The starting design is a 124-residue nanobody, and its target is an ArsR/SmtB family transcription factor from Lactobacillaceae.

Target sequence: MKKQTQATEASINVFKALADPIRLAIIRYLRQHDQALSCGEIGQAMQISKTSGSYHFKILQEAGLITVRKVGREKFVKLDRVTFDHYLIHFWQNL

Starting nanobody: QVQLQESGGGLVQAGGSLRLSCTVSGRTFNDGITGWFRQAAGKGREFVAAMELRDDTTYHTDSVKGRFTISKDSAKNTMYLQMNSLKPEDTAVYYCAHQPSSDEDFDLESAKNWGQGTQVTVSS

The two are predicted to dock like this:
């Protein structure tokens, strides 16, 4: 019962995180480069402010779609493809 | 307890190359993050490059991207920093650092182990 509720909530968070043109563009950019990228590089590519970038990264991170690690003074972002594939490829089967 | 020993520093002319080594002992060289920081005279210590040991993800600060390459030799428990196209601005003491946790930050406050440093001097 609670396991079912948690799985449904996680799926909702993934779809909410992807339901934004900027966040979808961030995911596409990360996929195209297939590596960890700094928040600054992603923000520049998306033409968004540092504050706007941090807002979007937080939503993606909380949904489990990216990992963020502070390396030096910069935050680096990497796509979490296992979580992404799990919730989107198997969505029908997980209902 | 992890112990780190750097080597390979020296004096080189601008445009030249050096390869730094960081030998890691006291732990399996297969998890966490190991990398390089540098400190120029009168400046704070800043991040240069690092590698996740589990999946080989690399990180580079913007000023060295394309010029410095980080690599490892797991059989020798050694991390390398290949520094090409060196500039006088790259002159610094280079420190190897290690963070054994894959979930924690890799910065001055959170890195668990540090080497003693090796001097790199780039003359014009």
């Amino acid at each position: 019962m609670k396991k079912q509720t948690q799985a449904t909530e996680a799926s909702i968070n993934v779809f909410k995180a992807l339901a934004d043109p900027i966040r979808l563009a961030i995911i596409r950019y990360l996929r195209q480069h297939d590596q960890a990228l700094s928040c600054g590089e992603i923000g520049q590519a998306m033409q968004i402010s540092k504050t706007s970038g941090s807002y979007h990264f937080k939503i993606l991170q909380e949904a489990g779609l990216i990992t963020v690690r502070k390396v030096g003074r910069e935050k680096f972002v990497k796509l979490d493809r296992v979580t992404f594939d799990h919730y989107l490829i198997h969505f029908w089967q997980n209902l | 307890q992890v112990q780190l020993q750097e080597s390979g520093g020296g004096l080189v002319q601008a445009g030249g190359s050096l390869r730094l080594s960081c030998t890691v002992s006291g732990r399996t060289f297969n998890d966490g993050i190991t990398g390089w920081f540098r400190q120029a005279a009168g400046k704070g210590r800043e991040f240069v490059a690092a590698m996740e040991l589990r999946d080989d993800t690399t990180y580079h600060t913007d000023s060295v991207k394309g010029r410095f390459t980080i690599s490892k030799d797991s059989a020798k428990n050694t991390m390398y920093l290949q520094m090409n196209s060196l500039k006088p601005e790259d002159t610094a003491v280079y420190y190897c650092a290690h963070q054994p946790s894959s979930d924690e930050d890799f910065d001055l406050e959170s890195a668990k182990n540090w080497g003693q440093g090796t001097q790199v001097t780039v003359s014009s």

Residues are numbered sequentially along each chain, without an antibody numbering scheme. All structures and effects here are computer predictions, and none has been confirmed by experiment.

The nanobody sits against the target's strands and nearby loops. Its CDR3 hydrogen-bonds through the backbone to target residues R69, K70 and G72, while F106 rests on the target's V71. In CDR2, Y59 lies against the target's A36, V71 and F76. Salt bridges join the binder's E52, D55, D107 and K65 to the target's R69, K78, K70 and E41, respectively. Each step mutates the running best, initially this design, and is compared with it.

## Step 1: Y59G/S101N/F106I

Y59G/S101N/F106I is predicted to weaken binding sharply. Glycine removes the CDR2 ring that covered the target's A36, V71 and F76, and isoleucine replaces the CDR3 ring on V71. Losing both plausibly strips away much of the hydrophobic contact, but no reliable pose emerges to check this. The starting design stays.

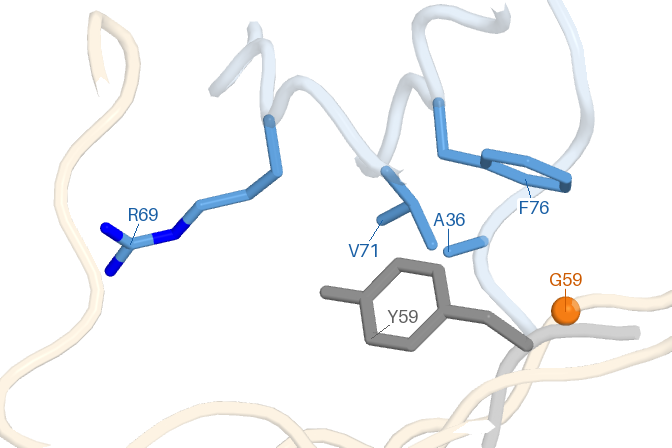
Y59G beside target residues A36, R69, V71 and F76, with the old side chain in gray, the new in orange and the target in blue. Dashes in these pictures mark polar contacts in a single prediction; a bond that most other predictions lack is treated as absent in the text.

## Step 2: I33V/S101R

I33V/S101R leaves predicted binding essentially unchanged and is not kept. The shorter valine in CDR1 only grazes the target's R69, and R101 loses serine's backbone hydrogen bond to that residue. The binder's T61 gains a hydrogen bond to the target's E74, which may compensate.

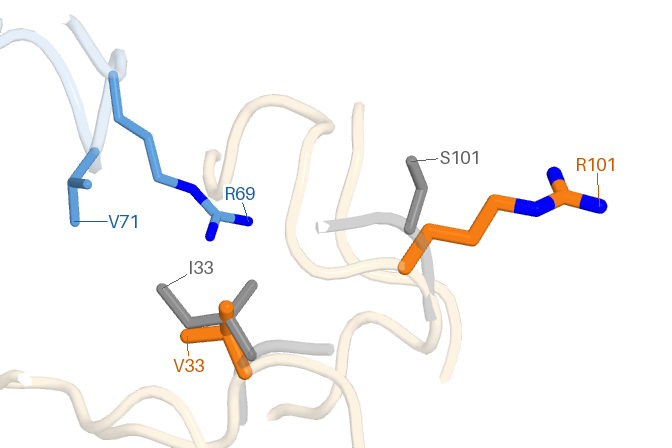
I33V and S101R near the target's R69 and V71.

## Step 3: I33L/D105V/F106Y

I33L/D105V/F106Y is predicted to weaken binding, so the starting design remains. The pose shifts: L33 moves from the target's R69 to V71, V105 hardly reaches K70, and Y106 leans on R69 without the backbone bonds to K70 and G72. The binder's S101 and S102 also release R69. CDR3 seems to have slipped, though no single mutation can be blamed.

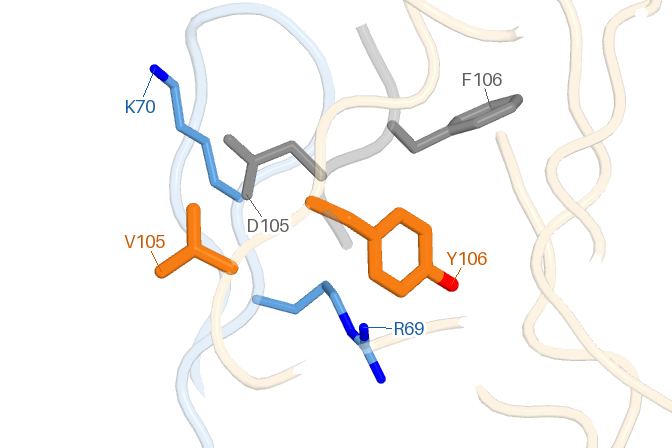
F106Y and D105V near the target's R69 and K70, with the old binder laid onto the new pose.

## Step 4: E52D/D105E/D107T

E52D/D105E/D107T is predicted to strengthen binding and becomes the running best. The shorter D52 keeps the salt bridge to the target's R69, and E105 still lies against K70. T107 also touches K70, giving up aspartate's salt bridge and its contact with G72.

Elsewhere, the binder's Y59 and D62 gain hydrogen bonds to the target's R69 and S38, while S101 loses its bond to R69. The benefit may come from this resettling.

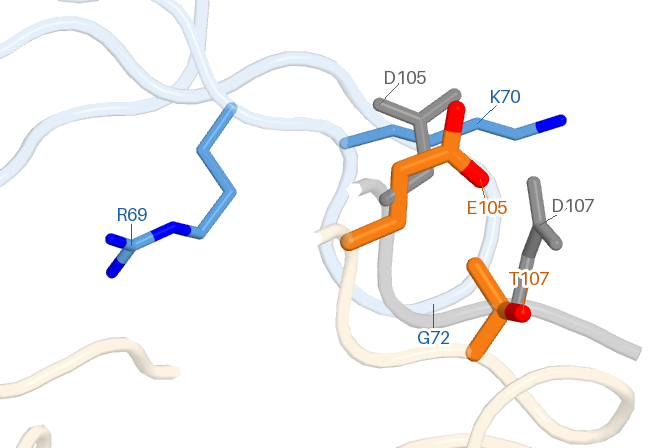
D107T and D105E beside the target's R69, K70 and G72.

## Step 5: D52S/T107I

Predicted binding weakens with D52S/T107I, and the pair is dropped. Isoleucine touches the target's G72 as well as K70, but the neutral S52 loses the salt bridge to R69 and finds no lasting partner. The missing charge pair is the likelier cost.

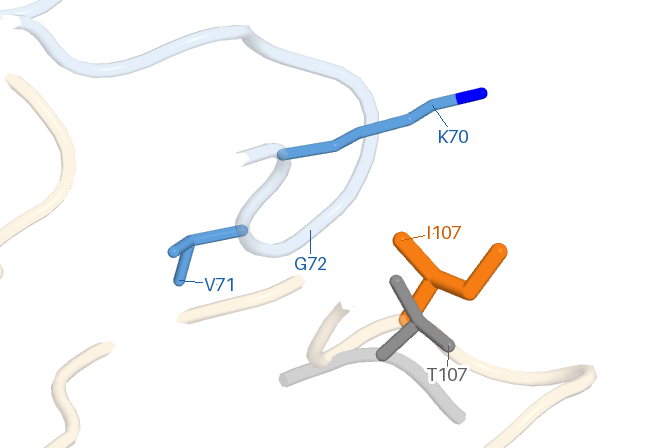
T107I beside the target's K70, V71 and G72.

## Step 6: D52Y/Y59V

D52Y/Y59V is predicted to weaken binding severely and is discarded. The model cannot place this variant with confidence. Tyrosine lacks the charge that paired D52 with the target's R69, while valine has neither Y59's broad ring nor a hydroxyl for hydrogen bonding. Either CDR2 change could be responsible.

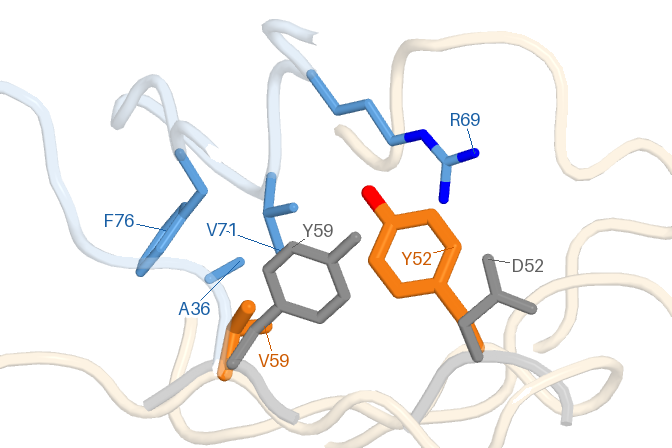
Y59V and D52Y with the target's A36, R69, V71 and F76.

## Step 7: T57S/S102Y

With T57S/S102Y, binding is predicted to weaken, leaving the running best in place. S57 preserves the hydrogen bond to the target's K78 but, lacking threonine's methyl group, no longer packs against it. In CDR3, Y102 loses the backbone bond to the target's R69. Both losses could contribute.

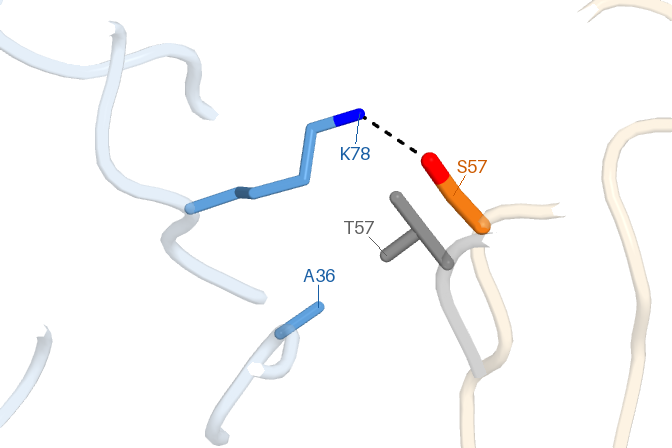
T57S near the target's A36 and K78.

## Step 8: E105Q/F106W

E105Q/F106W is predicted to weaken binding and is set aside. Q105 still touches the target's K70, and W106 keeps the backbone bonds to K70 and G72 and the contact with V71. However, the binder's I33 and E104 both lose hold of the target's R69. The bulkier ring may disturb its surroundings, or the lost negative charge may matter near K70.

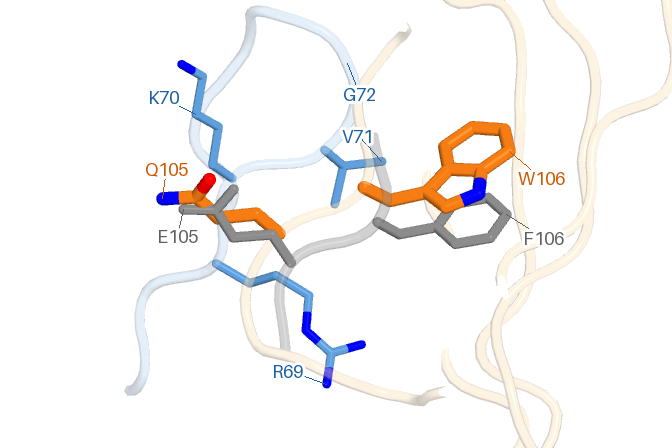
F106W and E105Q with the target's R69, K70, V71 and G72.

## Step 9: I33D/T57E/Y59S

A large loss of binding is predicted for I33D/T57E/Y59S, which is not carried forward. The acids replace residues that lay against the target's R69 and K78, and serine removes the ring from A36, V71 and F76. Adding negative charge near basic residues apparently cannot offset the lost packing, although there is no dependable pose to inspect.

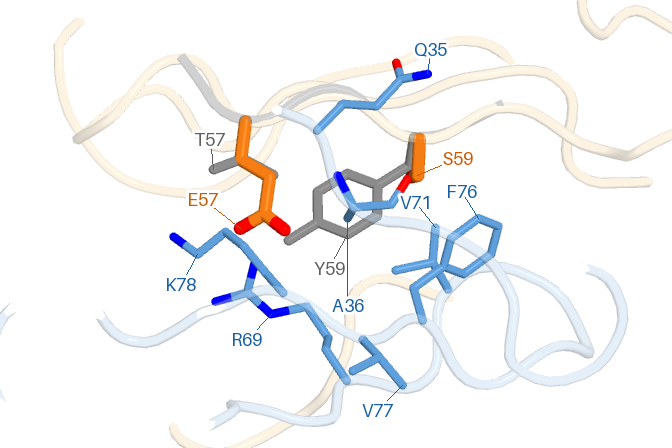
Y59S and T57E, laid onto the earlier design's pose, with the target's Q35, A36, R69, V71, F76, V77 and K78.

## Step 10: D55Y/S102G/D103M

D55Y/S102G/D103M is predicted to weaken binding, and the running best holds. Y55 gives up the salt bridge to the target's K78, and G102 loses the backbone bond to R69, with neither finding a steady replacement. M103 only brushes R69, as aspartate did, so the other mutations look more consequential.

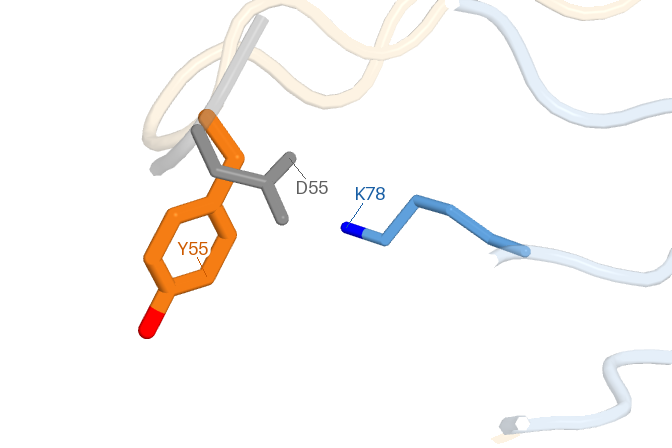
D55Y near the target's K78.

## Step 11: E105Q/F106S

E105Q/F106S weakens predicted binding and is not adopted. Neither new residue stays in contact with the target, so the packing on K70 and V71 disappears along with the backbone bonds to K70 and G72. Serine could make those same backbone bonds, which suggests that the ring helps hold CDR3 where they can form.

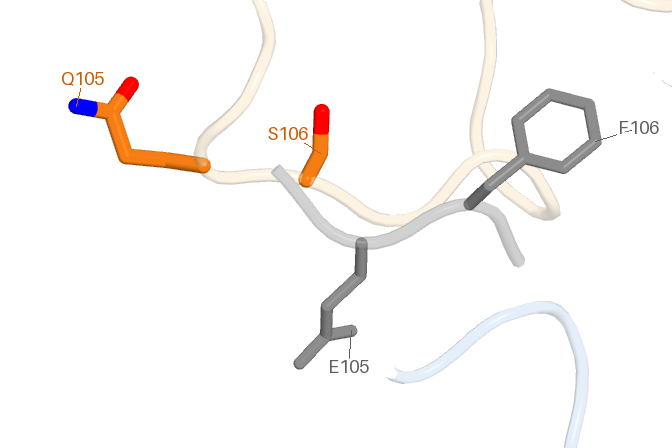
F106S and E105Q, with the old binder laid onto the new pose and no target residue close enough to draw.

## Step 12: T58S/Y59D/D103E

T58S/Y59D/D103E is predicted to weaken binding greatly, yields no trustworthy pose and is dropped. T58 had hydrogen-bonded to the target's Q35, and D103 had scarcely met R69. Both substitutions are conservative, so suspicion falls on Y59D, which would put a small charged group against the target's nonpolar A36, V71 and F76.

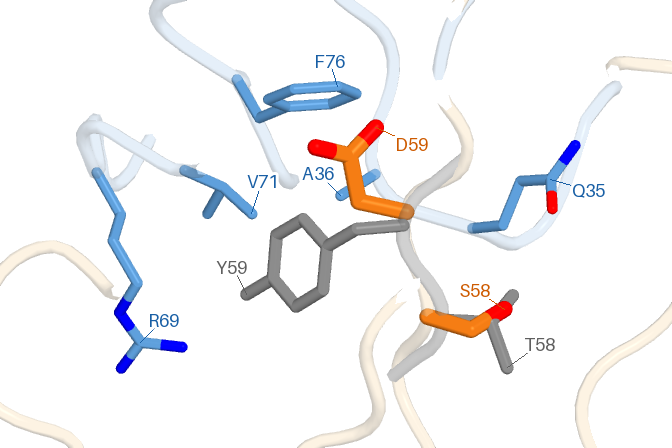
Y59D and T58S, laid onto the earlier design's pose, with the target's Q35, A36, R69, V71 and F76.

## Step 13: T57V/E104G

Binding is predicted to strengthen with T57V/E104G, making it the running best. Valine swaps threonine's hydroxyl for a methyl, losing the hydrogen bond to the target's K78 but packing against both K78 and A36. G104 keeps the bond to R69, which needs only backbone.

The binder's D52 now also forms a salt bridge with K78, while D62 loses its bond to the target's S38. Together with step 7, this hints that packing at position 57 matters more than hydrogen bonding.

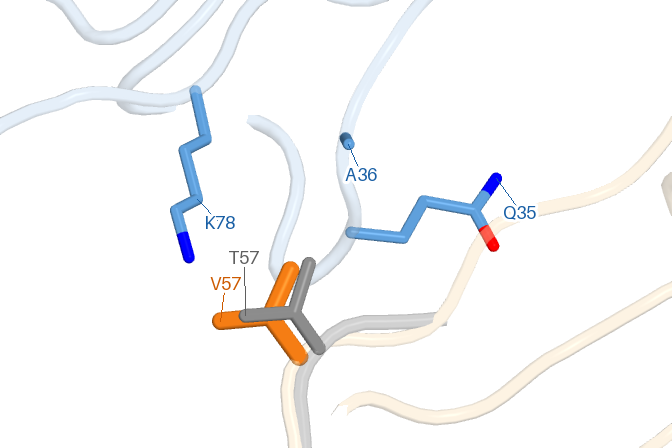
T57V beside the target's Q35, A36 and K78.

## Step 14: V57D/Y59W/G104Q

V57D/Y59W/G104Q brings a steep drop in predicted binding and is discarded. Aspartate puts charge where valine packed on the target's A36 and K78, tryptophan changes the ring's shape and removes the hydroxyl near R69, and glutamine adds a side chain in CDR3. Without a credible pose, their effects cannot be separated.

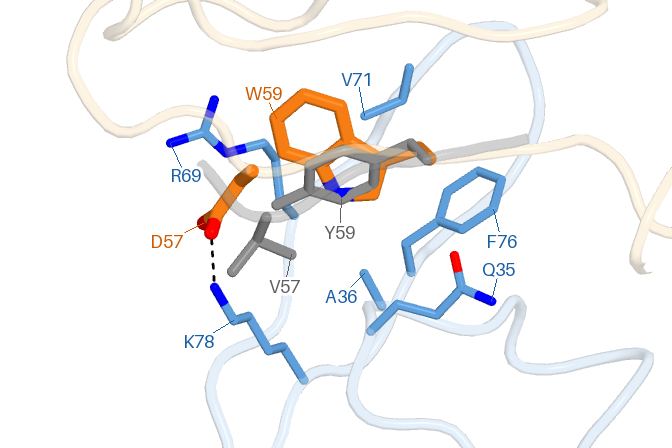
Y59W and V57D with the target's Q35, A36, R69, V71, F76 and K78.

## Step 15: F106Y/A111L

F106Y/A111L is predicted to strengthen binding and takes over as the running best. Y106 keeps phenylalanine's backbone bonds to the target's K70 and G72 and its contact with V71, so the slippage in step 3 was not inevitable with tyrosine. L111, like alanine, has no stable target contact. The binder's Y59 gains packing on R69 while F47 loses it on F76, and these contacts do not clearly explain the improvement.

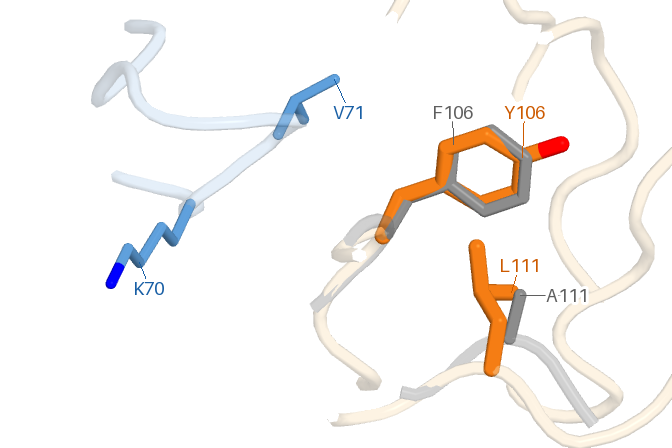
F106Y and A111L, shown with the target's K70 and V71.

## Step 16: V57L/Y59W/G104S

V57L/Y59W/G104S is predicted to weaken binding drastically, with no convincing pose, and is not kept. Leucine adds bulk where valine met the target's Q35, A36 and K78, and serine replaces a glycine bonded to R69. The other changes are milder than in step 14, which points toward the shared Y59W without isolating it.

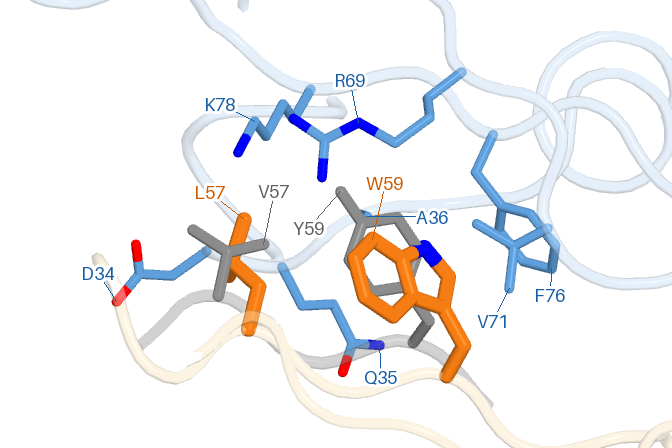
Y59W and V57L with the target's D34, Q35, A36, R69, V71, F76 and K78.

## The resulting design

The best design overall comes from step 15 and carries E52D/T57V/E104G/D105E/F106Y/D107T/A111L. It is predicted to bind far more strongly than the start, with moderate confidence in the modelled interface.

Final nanobody: QVQLQESGGGLVQAGGSLRLSCTVSGRTFNDGITGWFRQAAGKGREFVAAMDLRDDVTYHTDSVKGRFTISKDSAKNTMYLQMNSLKPEDTAVYYCAHQPSSDGEYTLESLKNWGQGTQVTVSS

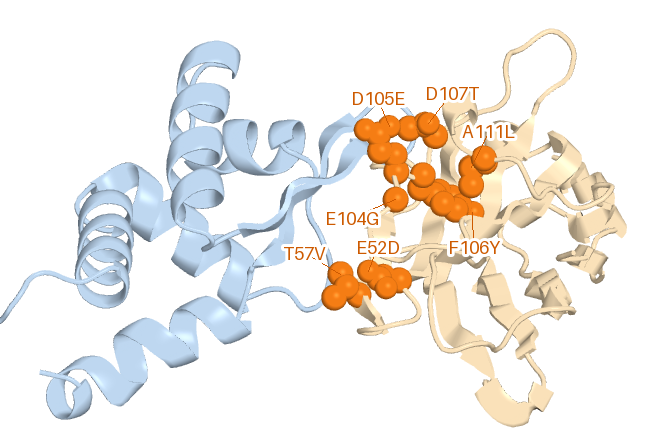
The whole final complex, with the target in pale blue, the binder in pale orange and side chains that differ from the start as orange spheres.

## What this target wants

In CDR2, the predictions favor tyrosine at 59, covering the target's A36, V71 and F76 and hydrogen-bonding to R69. Every variant that replaced it fared far worse, though always with other mutations present. They also favor aspartates at 52 and 55, facing the target's R69 and K78, and a compact nonpolar valine at 57.

In CDR3, they favor backbone bonds from 102 and 104 to the target's R69, and from 106 to K70 and G72. Phenylalanine or tyrosine suits 106, glycine is enough at 104, and E105 and T107 lie against the target's K70. Around these loops, the binder's I33 and F47 add packing, and K65 pairs with the target's E41.

The changes to avoid, on these predictions, are replacing Y59, removing the acids at 52 and 55, and pulling the CDR3 backbone away from the target's strand.